# A minibinder against the ribonuclease P protein

The surface we want to cover is the exposed edge of a β-sheet, with a hydrophobic patch on the sheet face and lysines and arginines around it. It belongs to the ribonuclease P protein component from unclassified Enterobacteriaceae.

The target sequence is: MFSFNLTKNKRLITSDFNLIFKKSNKLNNLYFTILNKKNKIQYSRIGIIISKKIVRKIYIRNRFKRIIREYFRLNQYYFLNRDYIIILNNKNVLKINTFYFKRYLKNIWSSFKKKI

Our starting binder has 73 residues: DDDDNVIEFKLDMDSPDFEDALIAKIKEVQSMGLPKPQRYRVVGDEHELEFDPDSGDMSLIHAAVAKLQDDDQ

Modelled complex:
Amino acid sequence: MFSFNLTKNKRLITSDFNLIFKKSNKLNNLYFTILNKKNKIQYSRIGIIISKKIVRKIYIRNRFKRIIREYFRLNQYYFLNRDYIIILNNKNVLKINTFYFKRYLKNIWSSFKKKI
Amino acid sequence: DDDDNVIEFKLDMDSPDFEDALIAKIKEVQSMGLPKPQRYRVVGDEHELEFDPDSGDMSLIHAAVAKLQDDDQ
């Protein structure tokens, strides 16, 4: 049984979010961080956070978001049904081409593939 | 896979009221009778957030933003 604190919205700000962010809910690789949480629906959803300090040009941020969303759209039914947030907060992502970008994107989701 | 049908908000992602402000903005758009967008986009000073419109539980998004703010120290 979870702590009583989960029933109070105001108390969900800082301390209760730390309970949600147990290591099993947060993974990272060299370029990406993925946060995830079980949801109340029968399909997965995606959110994307990009640092404007690291990726300063709008057209590059839009390209990265497009690649991430397309990967999710094509592969989502192979993943556990969860809400996902992909965080791009590492400047080294600017040094790799689309092929390696996609490889690390596949890698960050690999722990959430459904068993076949 | 196009960027059409996105509704964008400029909000202070560092505000303690961010989650409530975002929810209020989404409800305001919905009350206008506009078609449901493919995505919502939030533009803050330091980060961009983009998410599917059915993400009614904002706690994960709020925590992710708060975690990024802590890591900027």
């Amino acid at each position: 049984m979870f702590s009583f604190n989960l029933t109070k919205n105001k108390r969900l700000i800082t301390s209760d979010f730390n309970l949600i962010f147990k290591k099993s809910n947060k993974l990272n690789n060299l370029y990406f961080t993925i946060l995830n949480k079980k949801n109340k629906i029968q399909y997965s959803r995606i959110g994307i956070i990009i640092s404007k300090k690291i990726v300063r040009k709008i057209y590059i941020r839009n390209r990265f978001k497009r690649i991430i969303r397309e990967y999710f759209r094509l592969n989502q039914y192979y993943f556990l049904n969860r809400d996902y947030i992909i965080i791009l907060n590492n400047k080294n992502v600017l040094k790799i081409n689309t092929f390696y970008f996609k490889r690390y994107l596949k890698n960050i989701w690999s722990s959430f593939k459904k068993k076949i | 896979d196009d960027d059409d049908n996105v509704i964008e908000f400029k909000l202070d992602m560092d505000s303690p009221d961010f989650e409530d402000a975002l929810i209020a903005k989404i409800k305001e758009v919905q009350s206008m009778g506009l078609p449901k967008p493919q995505r919502y986009r939030v533009v803050g000073d330091e980060h961009e957030l983009e998410f599917d419109p059915d993400s009614g539980d904002m706690s994960l998004i709020h925590a992710a933003v708060a975690k990024l703010q802590d890591d900027d120290q």

The binder's third strand pairs with the target's edge, making backbone hydrogen bonds to target Ile46, Ile48 and Ile50. Its second helix lies across target Leu35, Ile49 and Ile85. Nothing here has been tested at the bench: the structures and all effects on binding come from a model. Each trial alters the current lead, the highest-ranking design up to that point.

## The helix and the paired strand

Trial 1 makes the change K67M in the second helix, and it is predicted to bind better. Binder Lys67 sits near target Lys26, placing like charges together. Methionine is similarly long but neutral, and it rests against target Lys26 and Leu35. The gain plausibly comes from trading repulsion for packing, and we carry it forward.

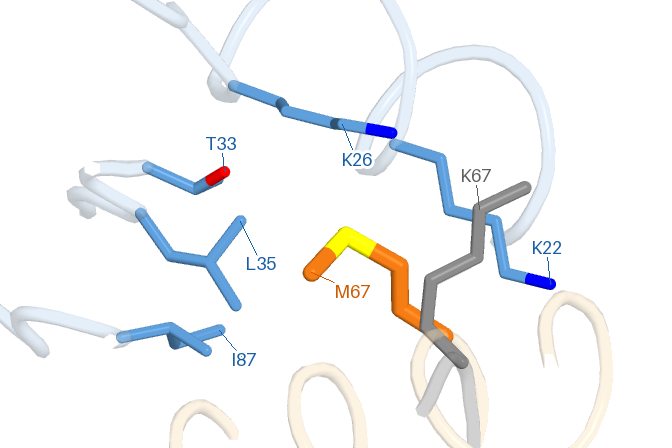
K67M is shown with the old side chain in gray, the new one in orange, and target residues, including Lys26 and Leu35, in blue. Here and below, any dashes link polar atoms that lie close in one sampled model; only those that persist from model to model count as bonds in the text.

Trial 2 combines H47Y in the third strand with G56D in the following loop, and the pair ranks higher. Binder Tyr47 lies against target Ile49 and Ser51, as the histidine does. Binder Gly56 only grazes target Arg45, whereas aspartate forms a salt bridge with it. Other gains include a salt bridge from binder Asp52 to target Arg69. An acid suits this basic rim, but we cannot divide the credit, and both changes join the current lead.

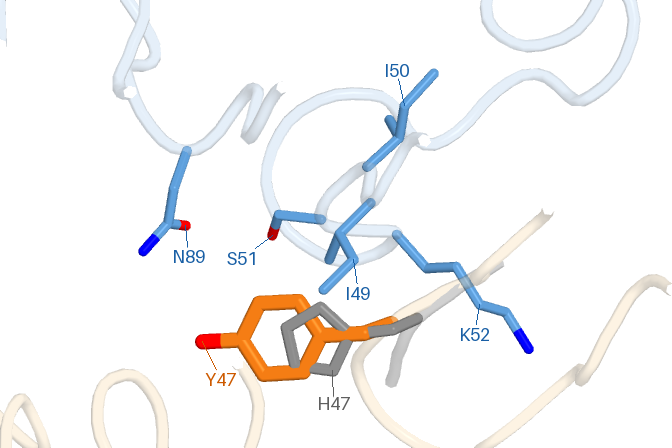
H47Y appears beside target Ile49, Ser51 and Asn89.

Trial 3, L68K in the second helix, is predicted to bind far worse. Binder Leu68 rests on target Ile49, while lysine finds no lasting partner, and binder Ser59 also loses touch with target Phe17. The likely cost is putting a charge where the target offers a hydrocarbon side chain. We keep leucine.

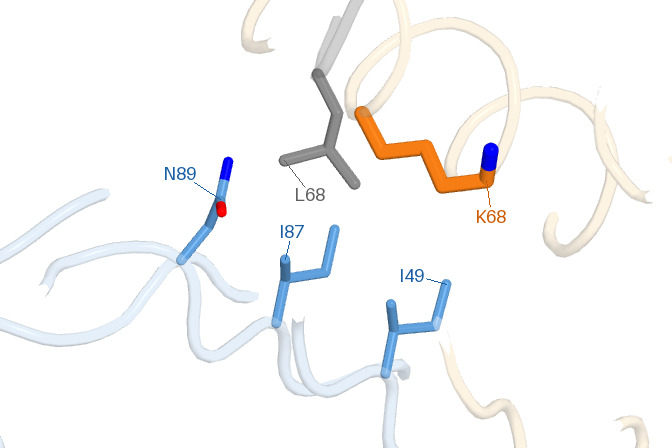
L68K is drawn with target Ile49, Ile87 and Asn89.

Trial 4 introduces Q30E in the first helix, and the ranking hardly moves. Neither glutamine nor glutamate makes a steady contact with the target, so extra negative charge seems to offer little at this spot. The change is set aside.

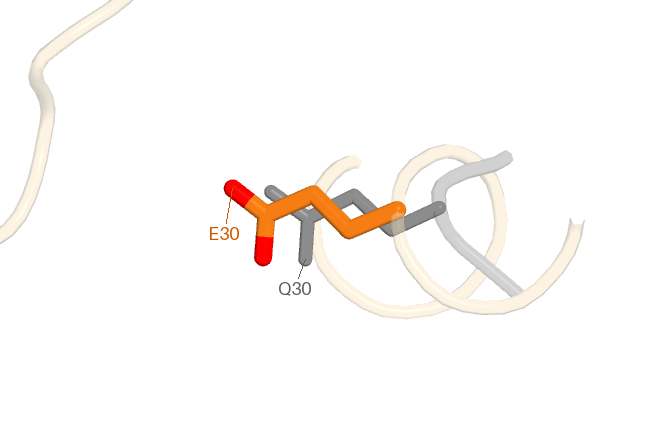
Q30E is shown with no target residue close enough to draw.

## Around the ends of the paired strand

In trial 5, E46G is strongly disfavored by the calculation. Binder Glu46, in the loop entering the third strand, shares a backbone hydrogen bond with target Lys52. With glycine, the model cannot place the binder reliably. Glycine could make the same bond, so the trouble may be a floppier loop, or the loss of an acid near a basic surface. Glutamate stays.

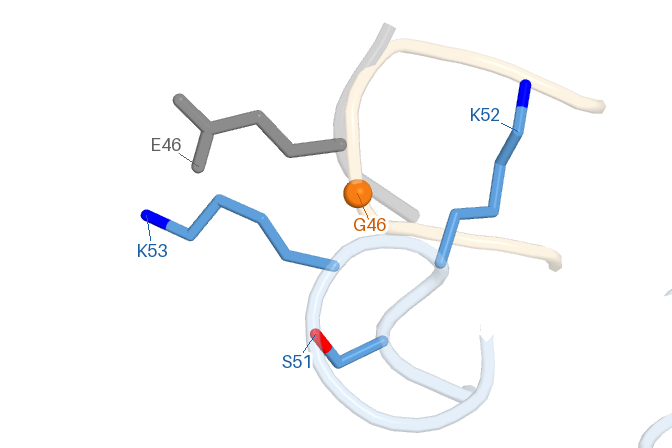
E46G is laid onto the earlier design's pose, next to target Ser51, Lys52 and Lys53.

Trial 6 pairs V43A in the second strand with E48D in the third, and it ranks far lower. Binder Val43 brushes target Lys52, and alanine gives that up. Binder Asp48 retains glutamate's backbone bond to target Ile50 and its salt bridges to target Arg61 and Lys65, even adding one to Lys52. Elsewhere, binder Asp52 and Ser59 lose their contacts with target Arg69 and Phe17, respectively. These differences do not readily explain so large a drop, and neither change is isolated or kept.

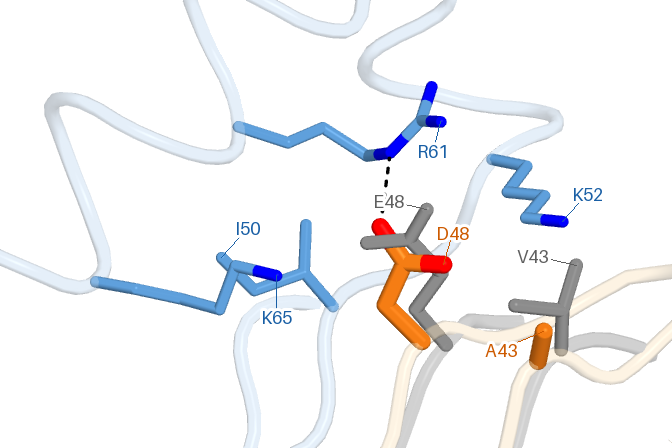
E48D and V43A are shown with target Ile50, Lys52, Arg61 and Lys65.

Trial 7, P53S in the loop after the third strand, is predicted to be advantageous. Neither proline nor serine has a steady target partner. Next door, however, binder Asp54 now packs against target Arg45, while binder Ser59 leaves target Phe17. Perhaps releasing proline's backbone constraint lets the loop settle more comfortably. Serine enters the current lead.

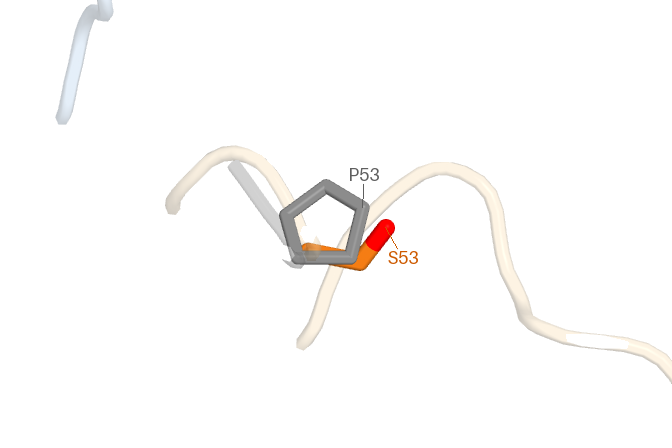
P53S appears without target residues, since none is near enough.

## Facing the target's basic helix

Trial 8 puts R39S into the second strand, and predicted binding is much worse. Binder Arg39 leans on target Arg69 despite their like charges. Serine removes that repulsion, yet the model finds no convincing arrangement for the complex. This suggests that the bulk of the side chain does useful work that serine cannot. We retain arginine.

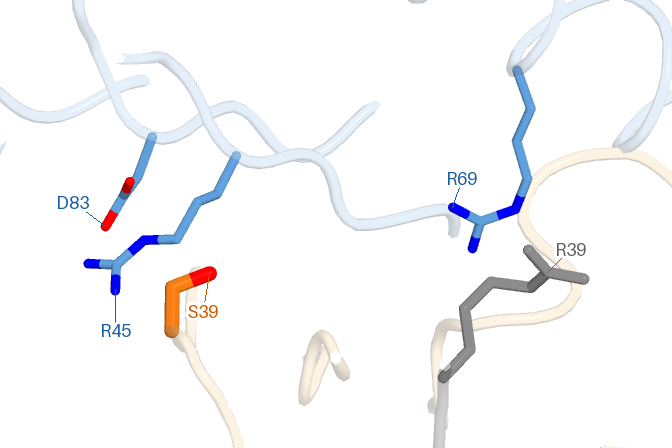
R39S is overlaid on the earlier design's pose, with target Arg45, Arg69 and Asp83.

Trial 9 makes R39W and E48L together, and the combination is predicted to be severely damaging. In the current lead, binder Arg39 meets target Arg69, while binder Glu48 forms salt bridges with target Arg61 and Lys65. The variant has no dependable placement. Leucine cannot supply those bridges, which is a plausible cause, though this trial alone cannot separate the changes. Both are dropped.

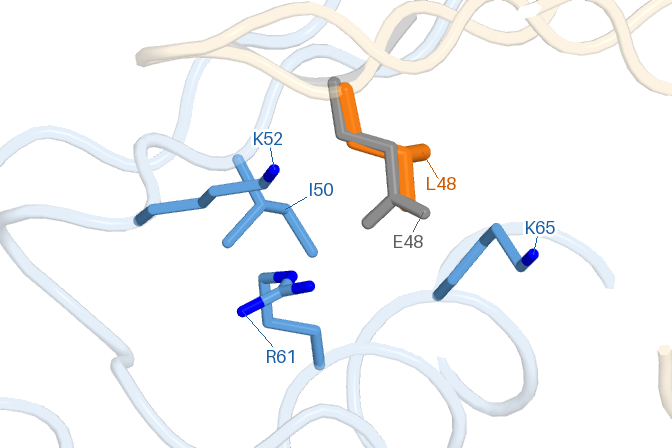
E48L is shown among target Ile50, Lys52, Arg61 and Lys65.

## Over the sheet face

With L49A in the third strand, trial 10 ranks lower. Binder Leu49 packs against target Ile49, but alanine only skims target Ile48 and Ile49, and the binder shifts. Its Leu60 loses target Leu35 and Asn36, and its Leu68 loses target Ile49, although its Ala63 gains target Phe17. The leucine therefore seems to help position the helix as well as the strand, and we keep it.

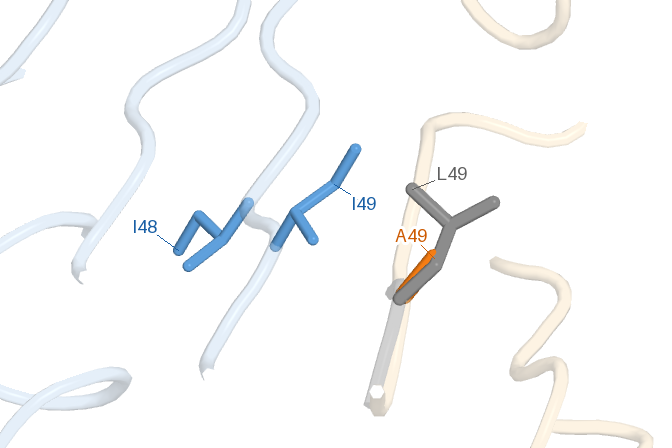
L49A is drawn beside target Ile48 and Ile49.

Trial 11, I61M in the second helix, is predicted to bind worse. Both side chains touch target Ile85, so the contacts offer no explanation. Possibly the stiffer, branched isoleucine fits this space better than flexible methionine. The current lead is unchanged.

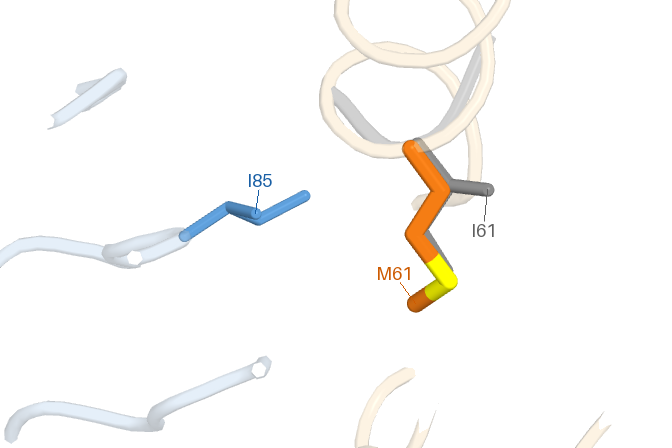
I61M appears next to target Ile85.

Trial 12 brings D70S to the end of that helix and is predicted to be tolerated, with no clear gain. Binder Asp70 has only glancing contact with target Leu19 and Lys22, and serine has none that persists. Binder Leu60 also stops packing against target Lys37, apparently at little cost. The position looks peripheral, and the change is not adopted.

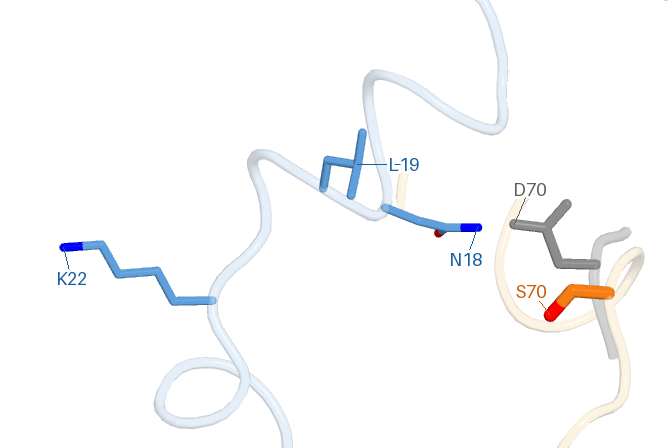
D70S is shown near target Asn18, Leu19 and Lys22.

## Beside target Arg45 and Arg69

In trial 13, the calculation strongly disfavors F51W in the third strand. Binder Phe51 lightly touches target Ile46, Gly47 and Arg69, and with tryptophan no trustworthy complex emerges. The larger ring may crowd the strand pairing or the binder's own core. Light contact with the target, then, is no guarantee of spare room. Phenylalanine remains.

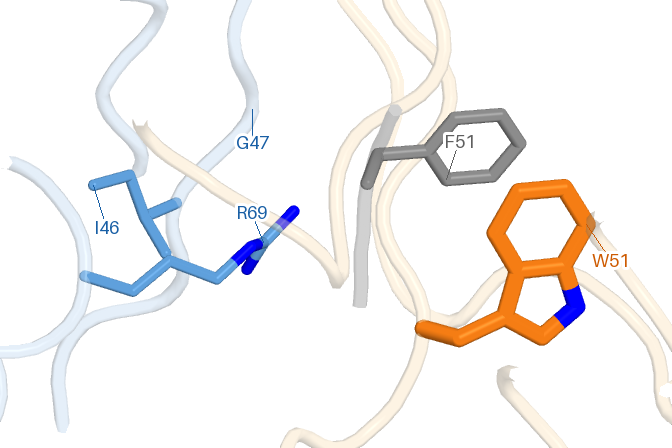
F51W is placed on the earlier design's pose, beside target Ile46, Gly47 and Arg69.

Trial 14 couples D52N at the end of that strand with S55I in the next loop, and the calculation favors it. Binder Asn52 preserves aspartate's hydrogen bonds to the backbone of target Ile46. Binder Ser55 scarcely reaches target Arg45, whereas isoleucine packs against it. Arginine's long hydrocarbon stem can support a nonpolar neighbor, which may explain the gain, although neither change is tested alone. Both go into the current lead.

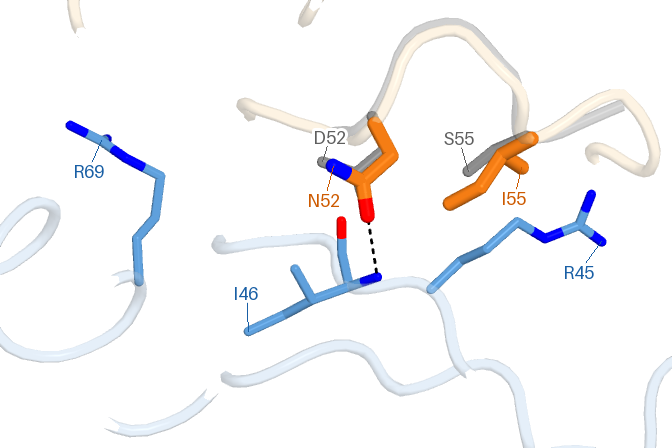
D52N and S55I are drawn with target Arg45, Ile46 and Arg69.

Trial 15 takes R39W by itself, and it ranks about level with the current lead. Tryptophan keeps the packing against target Arg69, removes the like charge and also reaches target Ile46. Compared with serine, this suggests that binder position 39 needs size more than charge. It also points toward E48L as the problem in trial 9, though the surrounding design now differs. With no clear gain, we stay with arginine.

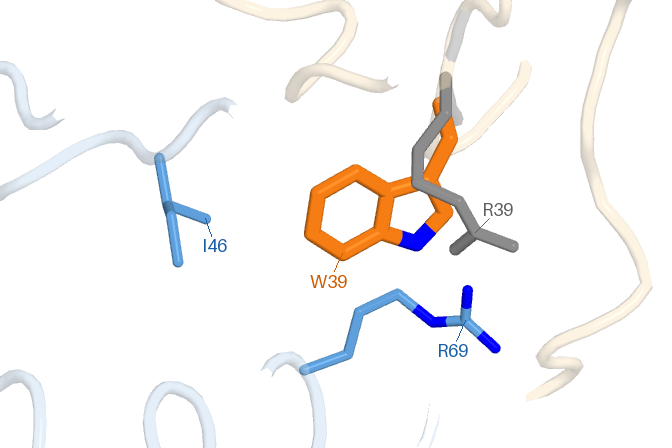
R39W is shown against target Ile46 and Arg69.

## The center and the outskirts

Trial 16 joins E50L in the third strand to L60F in the second helix, and it is predicted to bind far worse. Binder Glu50 pairs with the backbone of target Ile48 and forms salt bridges with target Lys65 and Arg69. Binder Leu60 nestles among target Leu35, Asn36, Lys37, Asp83, Tyr84 and Ile85. The model cannot seat the variant with confidence. Lost charge pairing, an oversized ring or both could be responsible, and we take neither change.

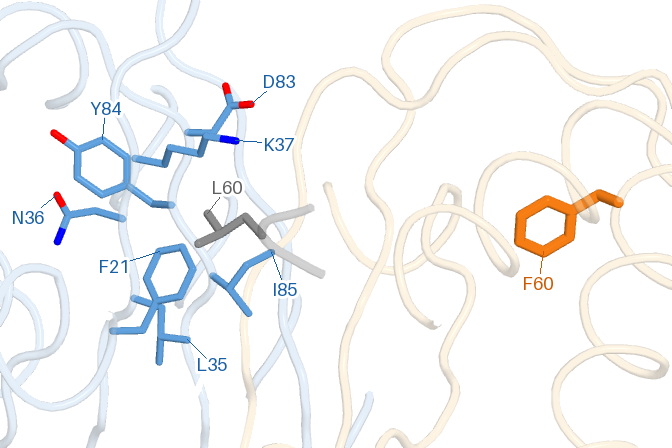
L60F is laid onto the earlier design's pose, among target residues including Leu35, Lys37, Asp83 and Ile85.

Trial 17, D3H near the binder's amino terminus, is predicted to be neutral. Neither aspartate nor histidine holds a steady contact with the target, which fits the unchanged ranking. We leave aspartate in place.

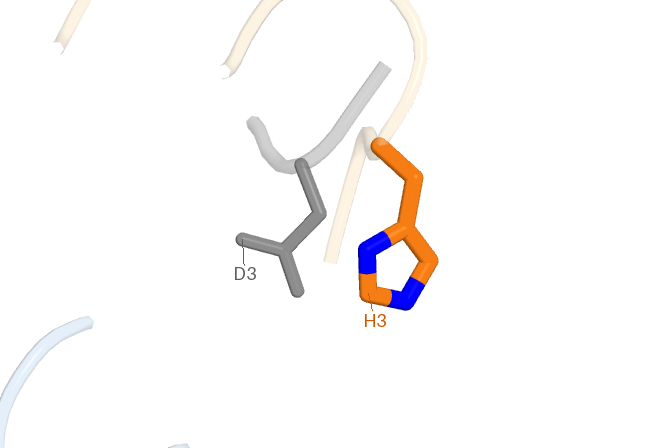
D3H is shown with the old binder laid onto the new pose and no target residue within drawing range.

## What this surface asks of a binder

The best design overall comes from trial 14 and carries H47Y, D52N, P53S, S55I, G56D and K67M. It ranks far higher than the start, and its interface is predicted with confidence.

Its sequence is: DDDDNVIEFKLDMDSPDFEDALIAKIKEVQSMGLPKPQRYRVVGDEYELEFNSDIDDMSLIHAAVAMLQDDDQ

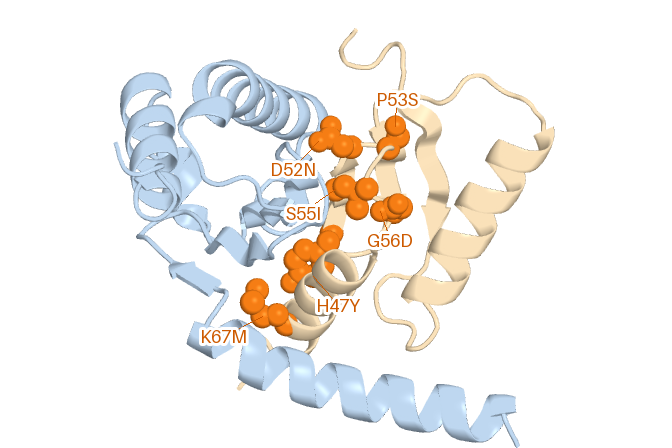
The whole final complex is shown with the target in pale blue, the binder in pale orange, and side chains that differ from the start as orange spheres.

The predictions favor a binder strand that extends the target's sheet, with backbone bonds from binder positions 46, 48, 50 and 52. Glutamates at 48 and 50 meet the target's Arg61, Lys65 and Arg69. On the hydrophobic face, the preferred design uses aliphatic side chains: binder Leu49 and Leu68 cover target Ile49, while binder Leu60 and Ala64 cover target Ile85. At binder position 61, isoleucine is favored over methionine.

Around the rim, the calculation prefers methionine to lysine opposite target Lys26, and a large side chain at binder position 39. It also favors serine over proline at 53, in a loop where binder Ile55 and Asp56 offer target Arg45 both packing and an opposite charge, though each of those two is tested only alongside another change.

The changes to avoid in the binder, by these predictions, are glycine at 46, alanine at 49, tryptophan at 51, lysine at 68 and serine at 39. Shortening Glu48, or replacing Glu48 or Glu50 with leucine, also looks risky, on the evidence of paired changes. Adjusting charge at outlying positions 3, 30 and 70 is expected to make little difference.